Interviewer: What is the target, and where is the site?

Designer: It is a cellular retinoic acid binding protein. The site is a largely hydrophobic helical surface with neighbouring strands and loops. Every structure and binding effect here is inferred by computation, not observed.

Interviewer: The target sequence is MVSIEGVYKRTKSDNYDAFLAEIGLNFLIRKAACMASSTLTISKSPEDKYTFKTETTMRTTSLEFKVGEDWVETMPGDNKVNCSATLEGNTLTIIQRPQDAPEKMITIVREFSDEGISVTMTIEKVVCKQFFTRQ

The starting nanobody is QVQLQESGGGLVQAGGSLRLSCAASGSISDFIVTGWYRQAPGKLRELVAAILYGISTVYADSVKGRFTISRDNAKNTVYLQMNSLKAEDTAVYYCNAETLYQFSSFDYWGQGTQVTVSS

In silico complex, binder last:
């Protein structure tokens, strides 16, 4: 069993612009997102609550959840997203379903290893793959 | 909620200069794209200039070399310096700021400021 806690930097990215375009993001926001560095810090509390802190150029966000417990994220503009997380072996799957557009469901599969995280993100038929190297 | 307020528009003769300002009510460093758009009568709104992550700039071809976008994070203000103005620059200029949280984007628009270039 590989520990999922740690600090990870994105070192590979494939098809990210097309993935963001399928989500509906405009060209400038996609260009900015594709240019940004990304560092993910994963920690876990004694109560098995995970914290995923993402640091990009000039922006830090956090996601907190317990595996097996659905939660709601509130995005800017008071947009709500229904979220779930499952962990099977070294594979963490997060599903995000916007309340106002549930057909725009995003699936994020993270496969953990000693080397880092293989990330597969899917919306509709568009697949983005990234790798985050363990620091 | 972030509110954007433009100022600095007005009437100017061709060849002249204007500096537009856009003051934000919240921290502008929270936005990954900030910029200026314009809309002339009977035309679609078009990008004029933008700053990505406060570092990279993008300009419409029609304004390159004449317009300069800049950002002052301490004052929460984005500027558009417009030099060598032409009649075709006449438009309402809008300030825009965009953020991305996870995979959701949200943007804010000012009410616009009129720029009129007389020939």
């Amino acid at each position: 069993m590989v520990s999922i806690e740690g600090v990870y930097k994105r070192t590979k990215s494939d098809n990210y612009d097309a993935f963001l375009a399928e989500i509906g993001l405009n060209f400038l926001i996609r260009k900015a997102a594709c240019m940004a560095s990304s560092t993910l810090t994963i920690s876990k509390s004694p109560e098995d609550k995970y914290t995923f802190k993402t640091e990009t150029t000039m922006r830090t966000t956090s996601l907190e959840f317990k595996v097996g417990e659905d939660w709601v994220e509130t995005m800017p503009g008071d947009n709500k997203v229904n979220c779930s997380a499952t962990l099977e072996g070294n594979t963490l799957t997060i599903i995000q379903r916007p309340q106002d557009a549930p057909e725009k469901m995003i699936t994020i599969v993270r496969e953990f290893s000693d080397e880092g995280i293989s990330v597969t993100m899917t919306i509709e038929k568009v697949v983005c793959k990234q790798f985050f190297t363990r620091q | 909620q972030v509110q954007l307020q433009e100022s600095g528009g007005g009437l100017v003769q061709a060849g002249g200069s204007l500096r537009l300002s856009c003051a934000a009510s919240g921290s502008i460093s929270d936005f990954i794209v900030t910029g200026w758009y314009r809309q002339a009568p009977g035309k679609l709104r078009e990008l004029v200039a933008a700053i990505l992550y406060g570092i990279s700039t993008v300009y419409a071809d029609s304004v390159k070399g004449r317009f300069t976008i800049s950002r002052d994070n301490a004052k929460n203000t984005v500027y558009l310096q417009m030099n060598s103005l032409k009649a075709e620059d006449t438009a309402v200029y809008y300030c825009n700021a965009e953020t991305l949280y996870q995979f959701s984007s949200f943007d804010y628009w000012g009410q616009g400021t009129q720029v009129t270039v007389s020939s």

Numbering is sequential along each chain. How do they meet?

Designer: The nanobody's CDR1 and CDR2 cover the target helix bearing L28, I29 and A32, while CDR3 reaches towards target F19, I23, M75 and P76. Each mutant is compared with the parent, the best design so far. Replacements are always in the nanobody, and the residues they touch belong to the target.

Interviewer: In CDR3, T99 rests on P76, and Y101 lies against T61, M75 and P76, hydrogen-bonding to the S62 backbone. Does T99I+Y101A improve or worsen binding?

Designer: It is predicted to worsen it. I99 only grazes I29, and A101 keeps just P76. Lost packing may be responsible, but neither replacement is isolated.

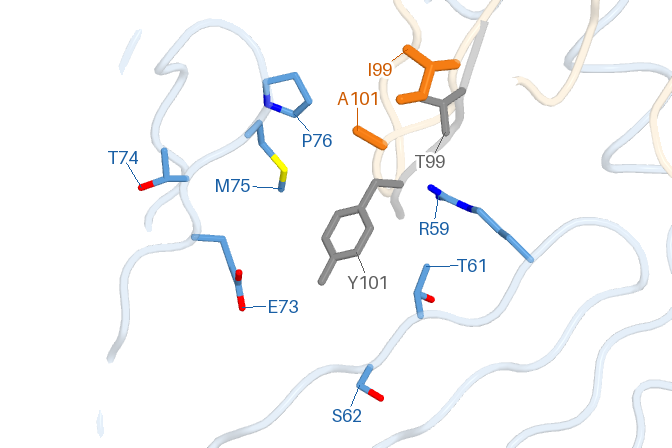
T99I+Y101A near target T61, M75 and P76, with old side chains gray, new ones orange and target residues blue. These views use one predicted model apiece and draw its polar contacts as dashes; a bond that most other predictions lack is treated as absent in the text.

Interviewer: Y53, in CDR2, touches A32, A36, T57 and M58. Can Y53L be regarded as beneficial?

Designer: Yes, in the model, and it becomes the parent. Leucine keeps A32, A36 and M58 and trades T57 for M35. A compact aliphatic side chain probably fits this nonpolar patch better than a phenol ring.

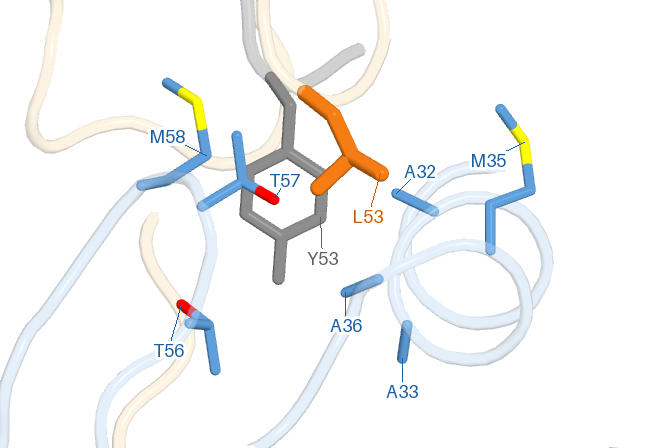
Y53L beside target A32, M35, A36 and M58.

Interviewer: L53 occupies that patch, V58 brushes K31, Y101 covers T61, M75 and P76, and F103 nestles among F19, L20, I23, I106 and M121. Does L53Y+V58D+Y101R+F103I hold the target more firmly?

Designer: No, far less firmly, by prediction. D58 forms a salt bridge with K31, but Y53 only skims M58, R101 keeps just P76, and I103 reaches only I23 and I106. The lost hydrophobic contact likely outweighs the charge pair.

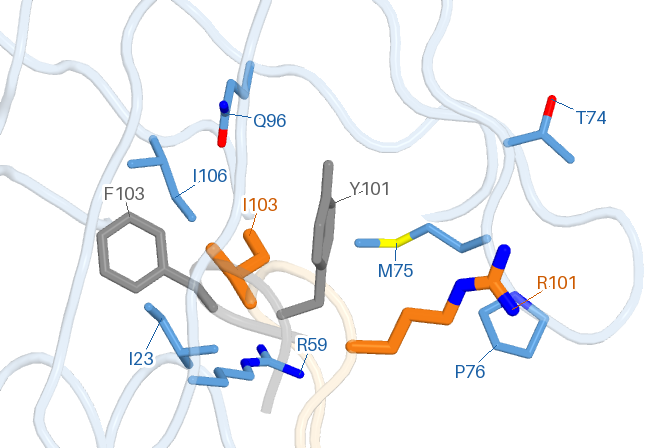
Y101R and F103I near target I23, P76 and I106.

Interviewer: T99 now grazes I29 and R59, and Y101 still covers T61, M75 and P76. Describe how T99E+Y101V binds.

Designer: More tightly than the parent, the model suggests, so both are carried forward. E99 makes a salt bridge with R59 and meets P76, V101 retains M75 and P76, and nanobody Q102 gains a hydrogen bond to Q96. The charge pair plausibly helps, and the ring at 101 appears dispensable.

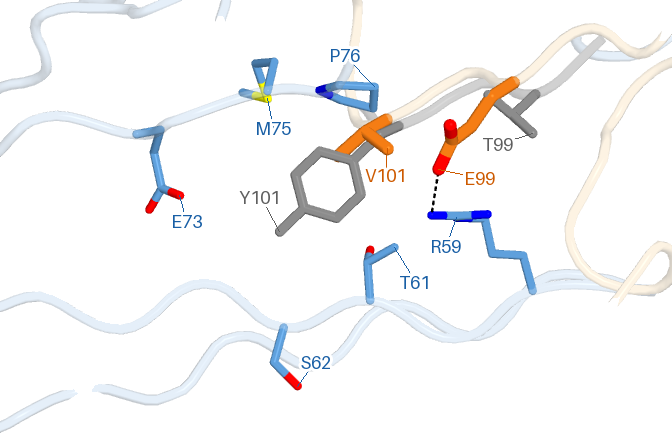
T99E+Y101V beside target R59, M75 and P76.

Interviewer: I32 in CDR1 touches A32 and A33, L53 fills its patch, S105 brushes L25, I29 and N79, and Y108 has no lasting contact. Is I32L+L53V+S105T+Y108K likely to reinforce the interaction?

Designer: No, it is expected to undermine it. L32 and T105 meet I29, V53 keeps leucine's partners, and K108 stays free. Elsewhere, E99 loses P76, V101 loses M75 and F106 loses G77, so a shift in CDR3 may be the cost.

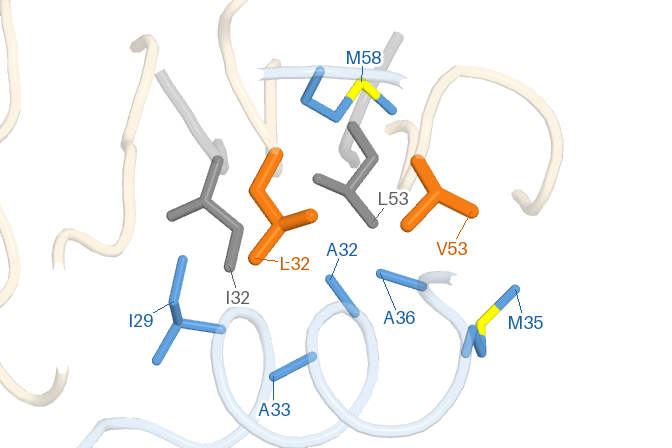
I32L and L53V near target I29, A32, M35 and A36.

Interviewer: L100 lies on L25 and I29, and Q102 touches M75 and bonds to Q96. With L53 and S105 as before, is L53M+L100F+Q102Y+S105K better or worse?

Designer: Much worse, as computed. M53 keeps the same partners, F100 adds L20 and A33, and K105 meets L25 and I29. Y102 swaps the Q96 bond for backbone bonds to S62 and L63. E99 and V101 again lose contacts, perhaps because bulkier neighbours displace the loop.

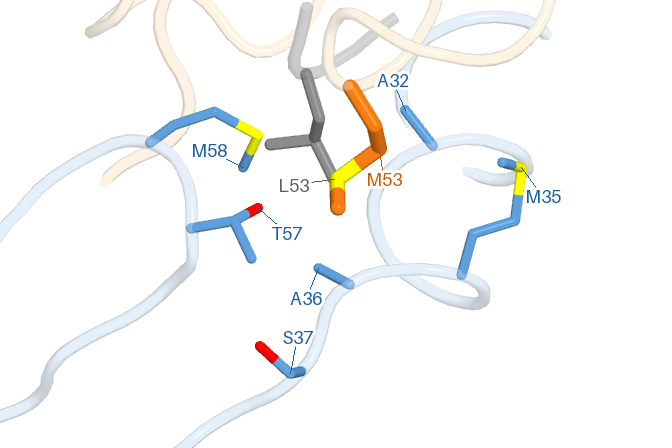
L53M beside target A32, M35, A36 and M58.

Interviewer: S29 skims M58, A50 skims L28, I55 has no stable partner, and F103 sits in its hydrophobic pocket. Is S29L+A50V+I55F+F103W beneficial?

Designer: No, it is predicted to be detrimental. L29 remains marginal, V50 meets L28, F55 meets M35, and W103 keeps phenylalanine's partners. Nanobody D30 even gains a salt bridge to R59. These contacts don't explain the decline.

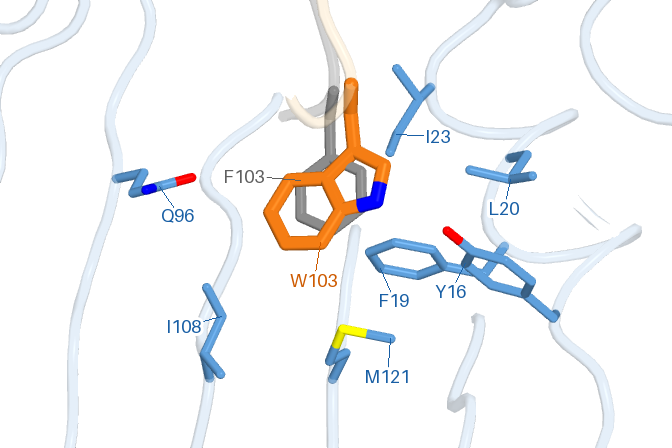
F103W among target F19, L20, I23 and M121.

Interviewer: S105 only brushes L25, I29 and N79. Does S105T alone leave the target bound more firmly?

Designer: No, about as firmly in the model, so the parent stays. Threonine settles against L25 and I29, while L100 loses L25 and V101 loses M75. The changes may cancel, and the earlier decline involving S105T probably needed its companions.

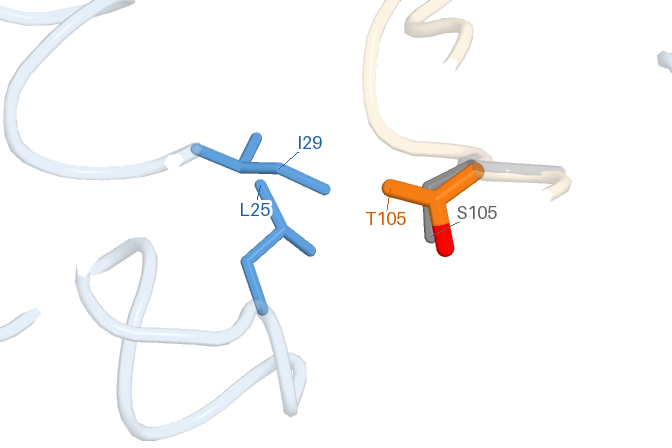
S105T beside target L25 and I29.

Interviewer: S29 skims M58, D30 bonds to R59 through a backbone group, E98 bonds to N26 and touches I29, and F106 covers P76 and G77. How does S29L+D30G+E98S+F106A bind?

Designer: Much as the parent does, by prediction, and it isn't kept. L29 and G30 make only glancing contact, S98 keeps I29, and A106 keeps P76. Those hydrogen bonds and the ring at 106 seem nonessential here.

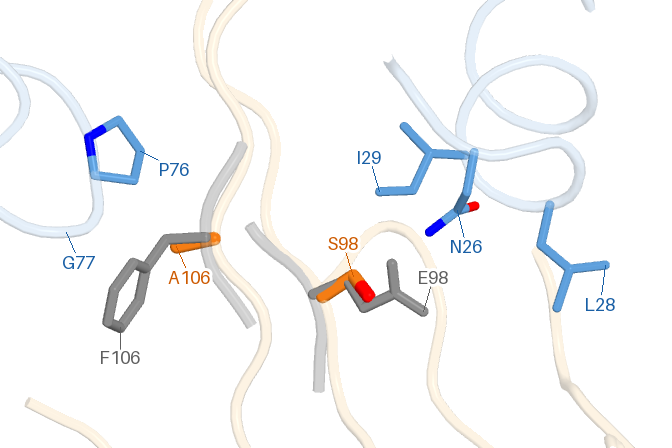
E98S and F106A near target N26, I29, P76 and G77.

Interviewer: V33 rests on L28 and I29, and L100 on L25 and I29. Would V33Y+L100S reinforce the interaction?

Designer: No, it is expected to undermine it badly. The model cannot place this mutant reliably, so new contacts are unknown. Crowding at 33 or lost hydrophobic cover at 100 could be responsible.

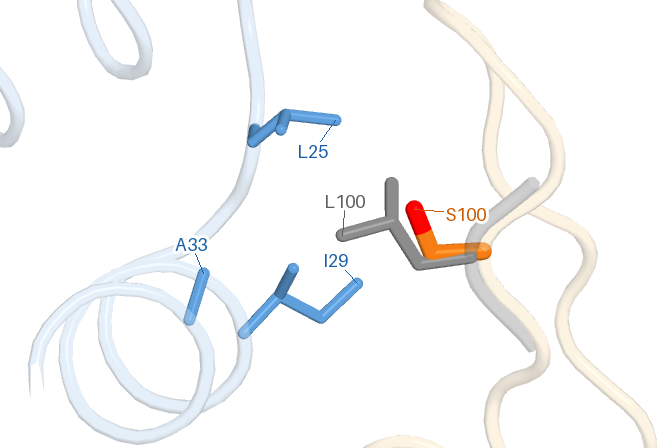
L100S, overlaid on the parent's pose, near target L25, I29 and A33.

Interviewer: In CDR2, G54 grazes M58, S56 grazes M35 and V58 grazes K31, while CDR3's F106 covers P76 and G77. Does G54A+S56Y+V58E+F106Q improve or worsen binding?

Designer: It improves predicted binding and becomes the parent. A54 presses on M58, Y56 on M35, and E58 forms a salt bridge with K31. Q106 retains P76, and D30 pairs with R59. Filling out CDR2's glancing contacts plausibly helps, though no single replacement can take credit.

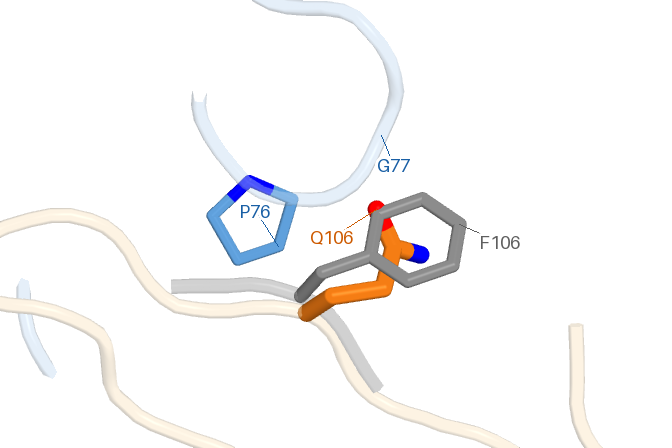
F106Q beside target P76 and G77.

Interviewer: L53 now also reaches T57, and F103's pocket includes Y16. Can L53F+F103D be considered beneficial?

Designer: No, the prediction is strongly detrimental, with no dependable placement. Burying a carboxylate among hydrophobic residues should be costly, and a ring at 53 already fared worse than leucine. Either could contribute.

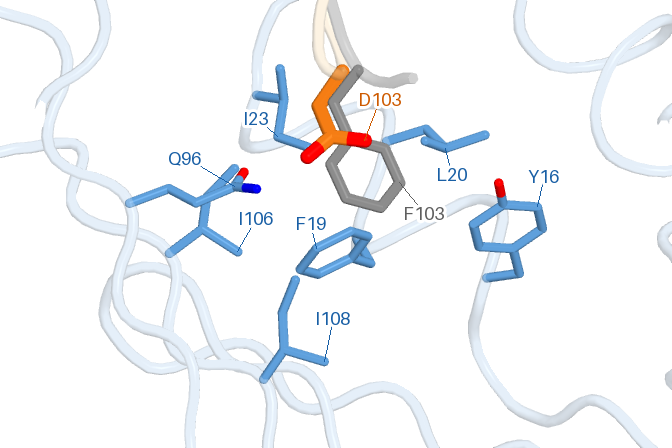
F103D, overlaid on the parent's pose, among target Y16, F19, L20 and I23.

Interviewer: S104 touches M75. Does S104D give a firmer hold?

Designer: No, the computed hold is about the same, and serine stays. Aspartate keeps M75, though F103 loses Y16. This position appears to tolerate a charge.

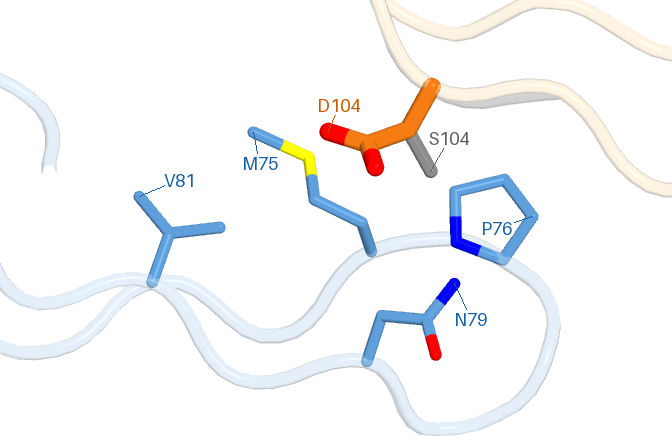
S104D near target M75, P76 and N79.

Interviewer: D30 pairs with R59, A54 touches M58, Q102 bonds to Q96, and S105 brushes L25 and I29. Describe how D30Y+A54W+Q102W+S105L binds.

Designer: Far more weakly, the model says. Y30 lies on R59 without a salt bridge, W54 hardly reaches M58, and W102 leaves Q96 for T54, T61, L63 and M75. L105 meets L25 and I29, while L100 loses I29. The added bulk may disturb the existing fit.

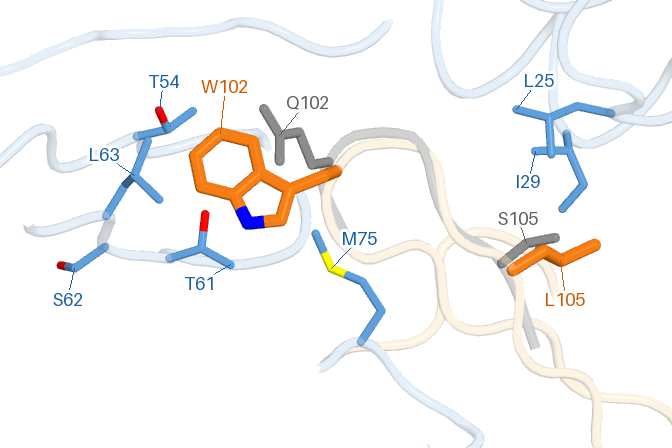
Q102W and S105L near target L25, I29, T61, L63 and M75.

Interviewer: Back at S104, against M75, is S104V likely to reinforce the interaction?

Designer: No, predicted binding is left about as is, and the parent remains. Valine keeps M75 and adds N79. With serine, aspartate and valine faring alike, this position seems undemanding.

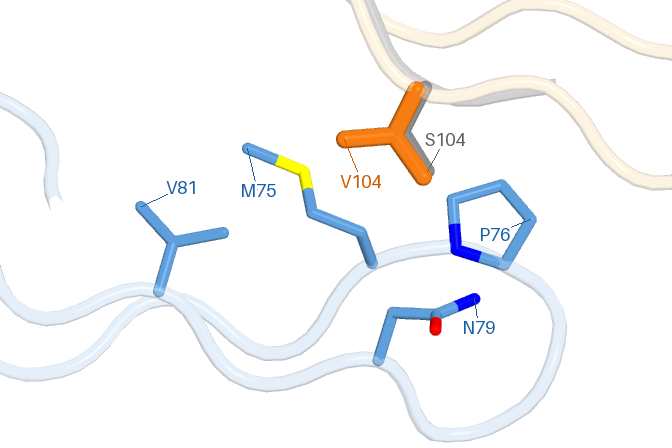
S104V near target M75, P76 and N79.

Interviewer: T34 has no persistent contact, L53 fills its patch, E58 pairs with K31, and E98 touches N26 and I29. Is T34M+L53P+E58V+E98S better or worse?

Designer: Far worse, as modelled. M34 finds no partner, P53 loses A32, M35 and A36, and V58 trades the salt bridge for L28. S98 keeps I29. Since E98S appeared in a neutral mutant, the CDR2 losses are likelier causes.

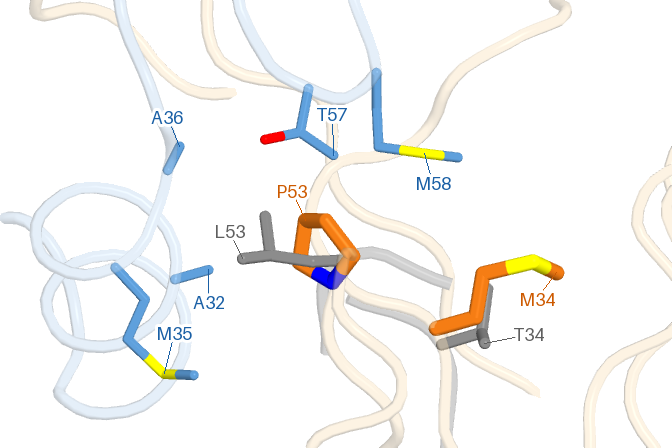
T34M and L53P near target A32, M35, A36 and M58.

Interviewer: Y56 rests on M35, L100 on L25 and I29, and S104 on M75, while S105 brushes L25 and I29. Is Y56R+L100A+S104N+S105N beneficial?

Designer: No, it is expected to be severely detrimental. R56 keeps M35 but brings positive charge near K31. A100 gives up its hydrophobic contacts, making just a backbone bond to R59. N104 drifts off M75, and N105 meets L25 and I29. Repulsion and lost packing are both plausible causes.

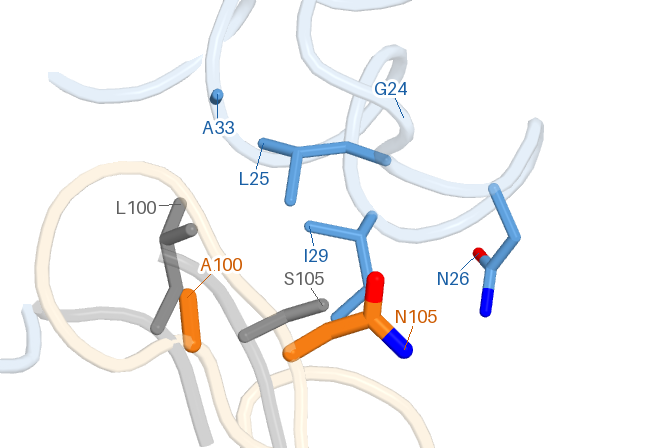
L100A and S105N near target L25, I29 and A33.

Interviewer: Which design is best overall?

Designer: The one carrying Y53L+G54A+S56Y+V58E+T99E+Y101V+F106Q. It is confidently modelled and predicted to bind far better than the start.

Its sequence is QVQLQESGGGLVQAGGSLRLSCAASGSISDFIVTGWYRQAPGKLRELVAAILLAIYTEYADSVKGRFTISRDNAKNTVYLQMNSLKAEDTAVYYCNAEELVQFSSQDYWGQGTQVTVSS

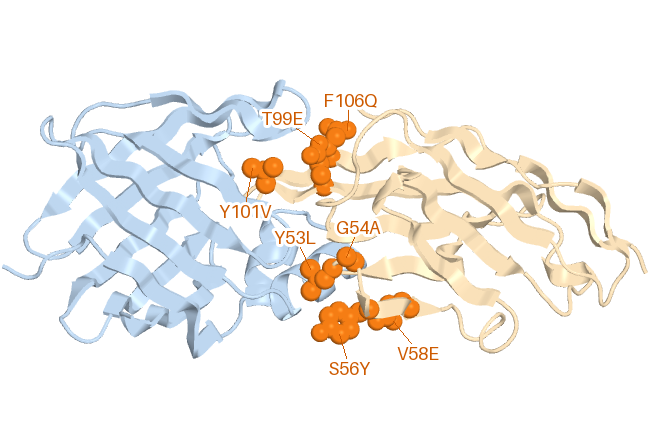
The final complex, with the target pale blue, the nanobody pale orange and the replaced side chains as orange spheres.

Interviewer: What does this target want from a binder?

Designer: The predictions favor a hydrophobic core: F103 in the pocket around target F19, L20 and I23, L100 over L25 and I29, and L53 against A32, M35 and A36. Only leucine at 53 shows its advantage in isolation. Every mutant altering 100 or 103 fares worse, but always with other replacements present.

Around that core, they favor acidic residues at nanobody 58 and 99 facing target K31 and R59, with A54 and Y56 covering the target's M58 and M35. Positions 104 and 106 seem permissive. They argue against rings or proline at 53, charge at 103, small side chains at 100, positive charge near K31, and piling on bulk, since extra contacts alone don't ensure better predicted binding.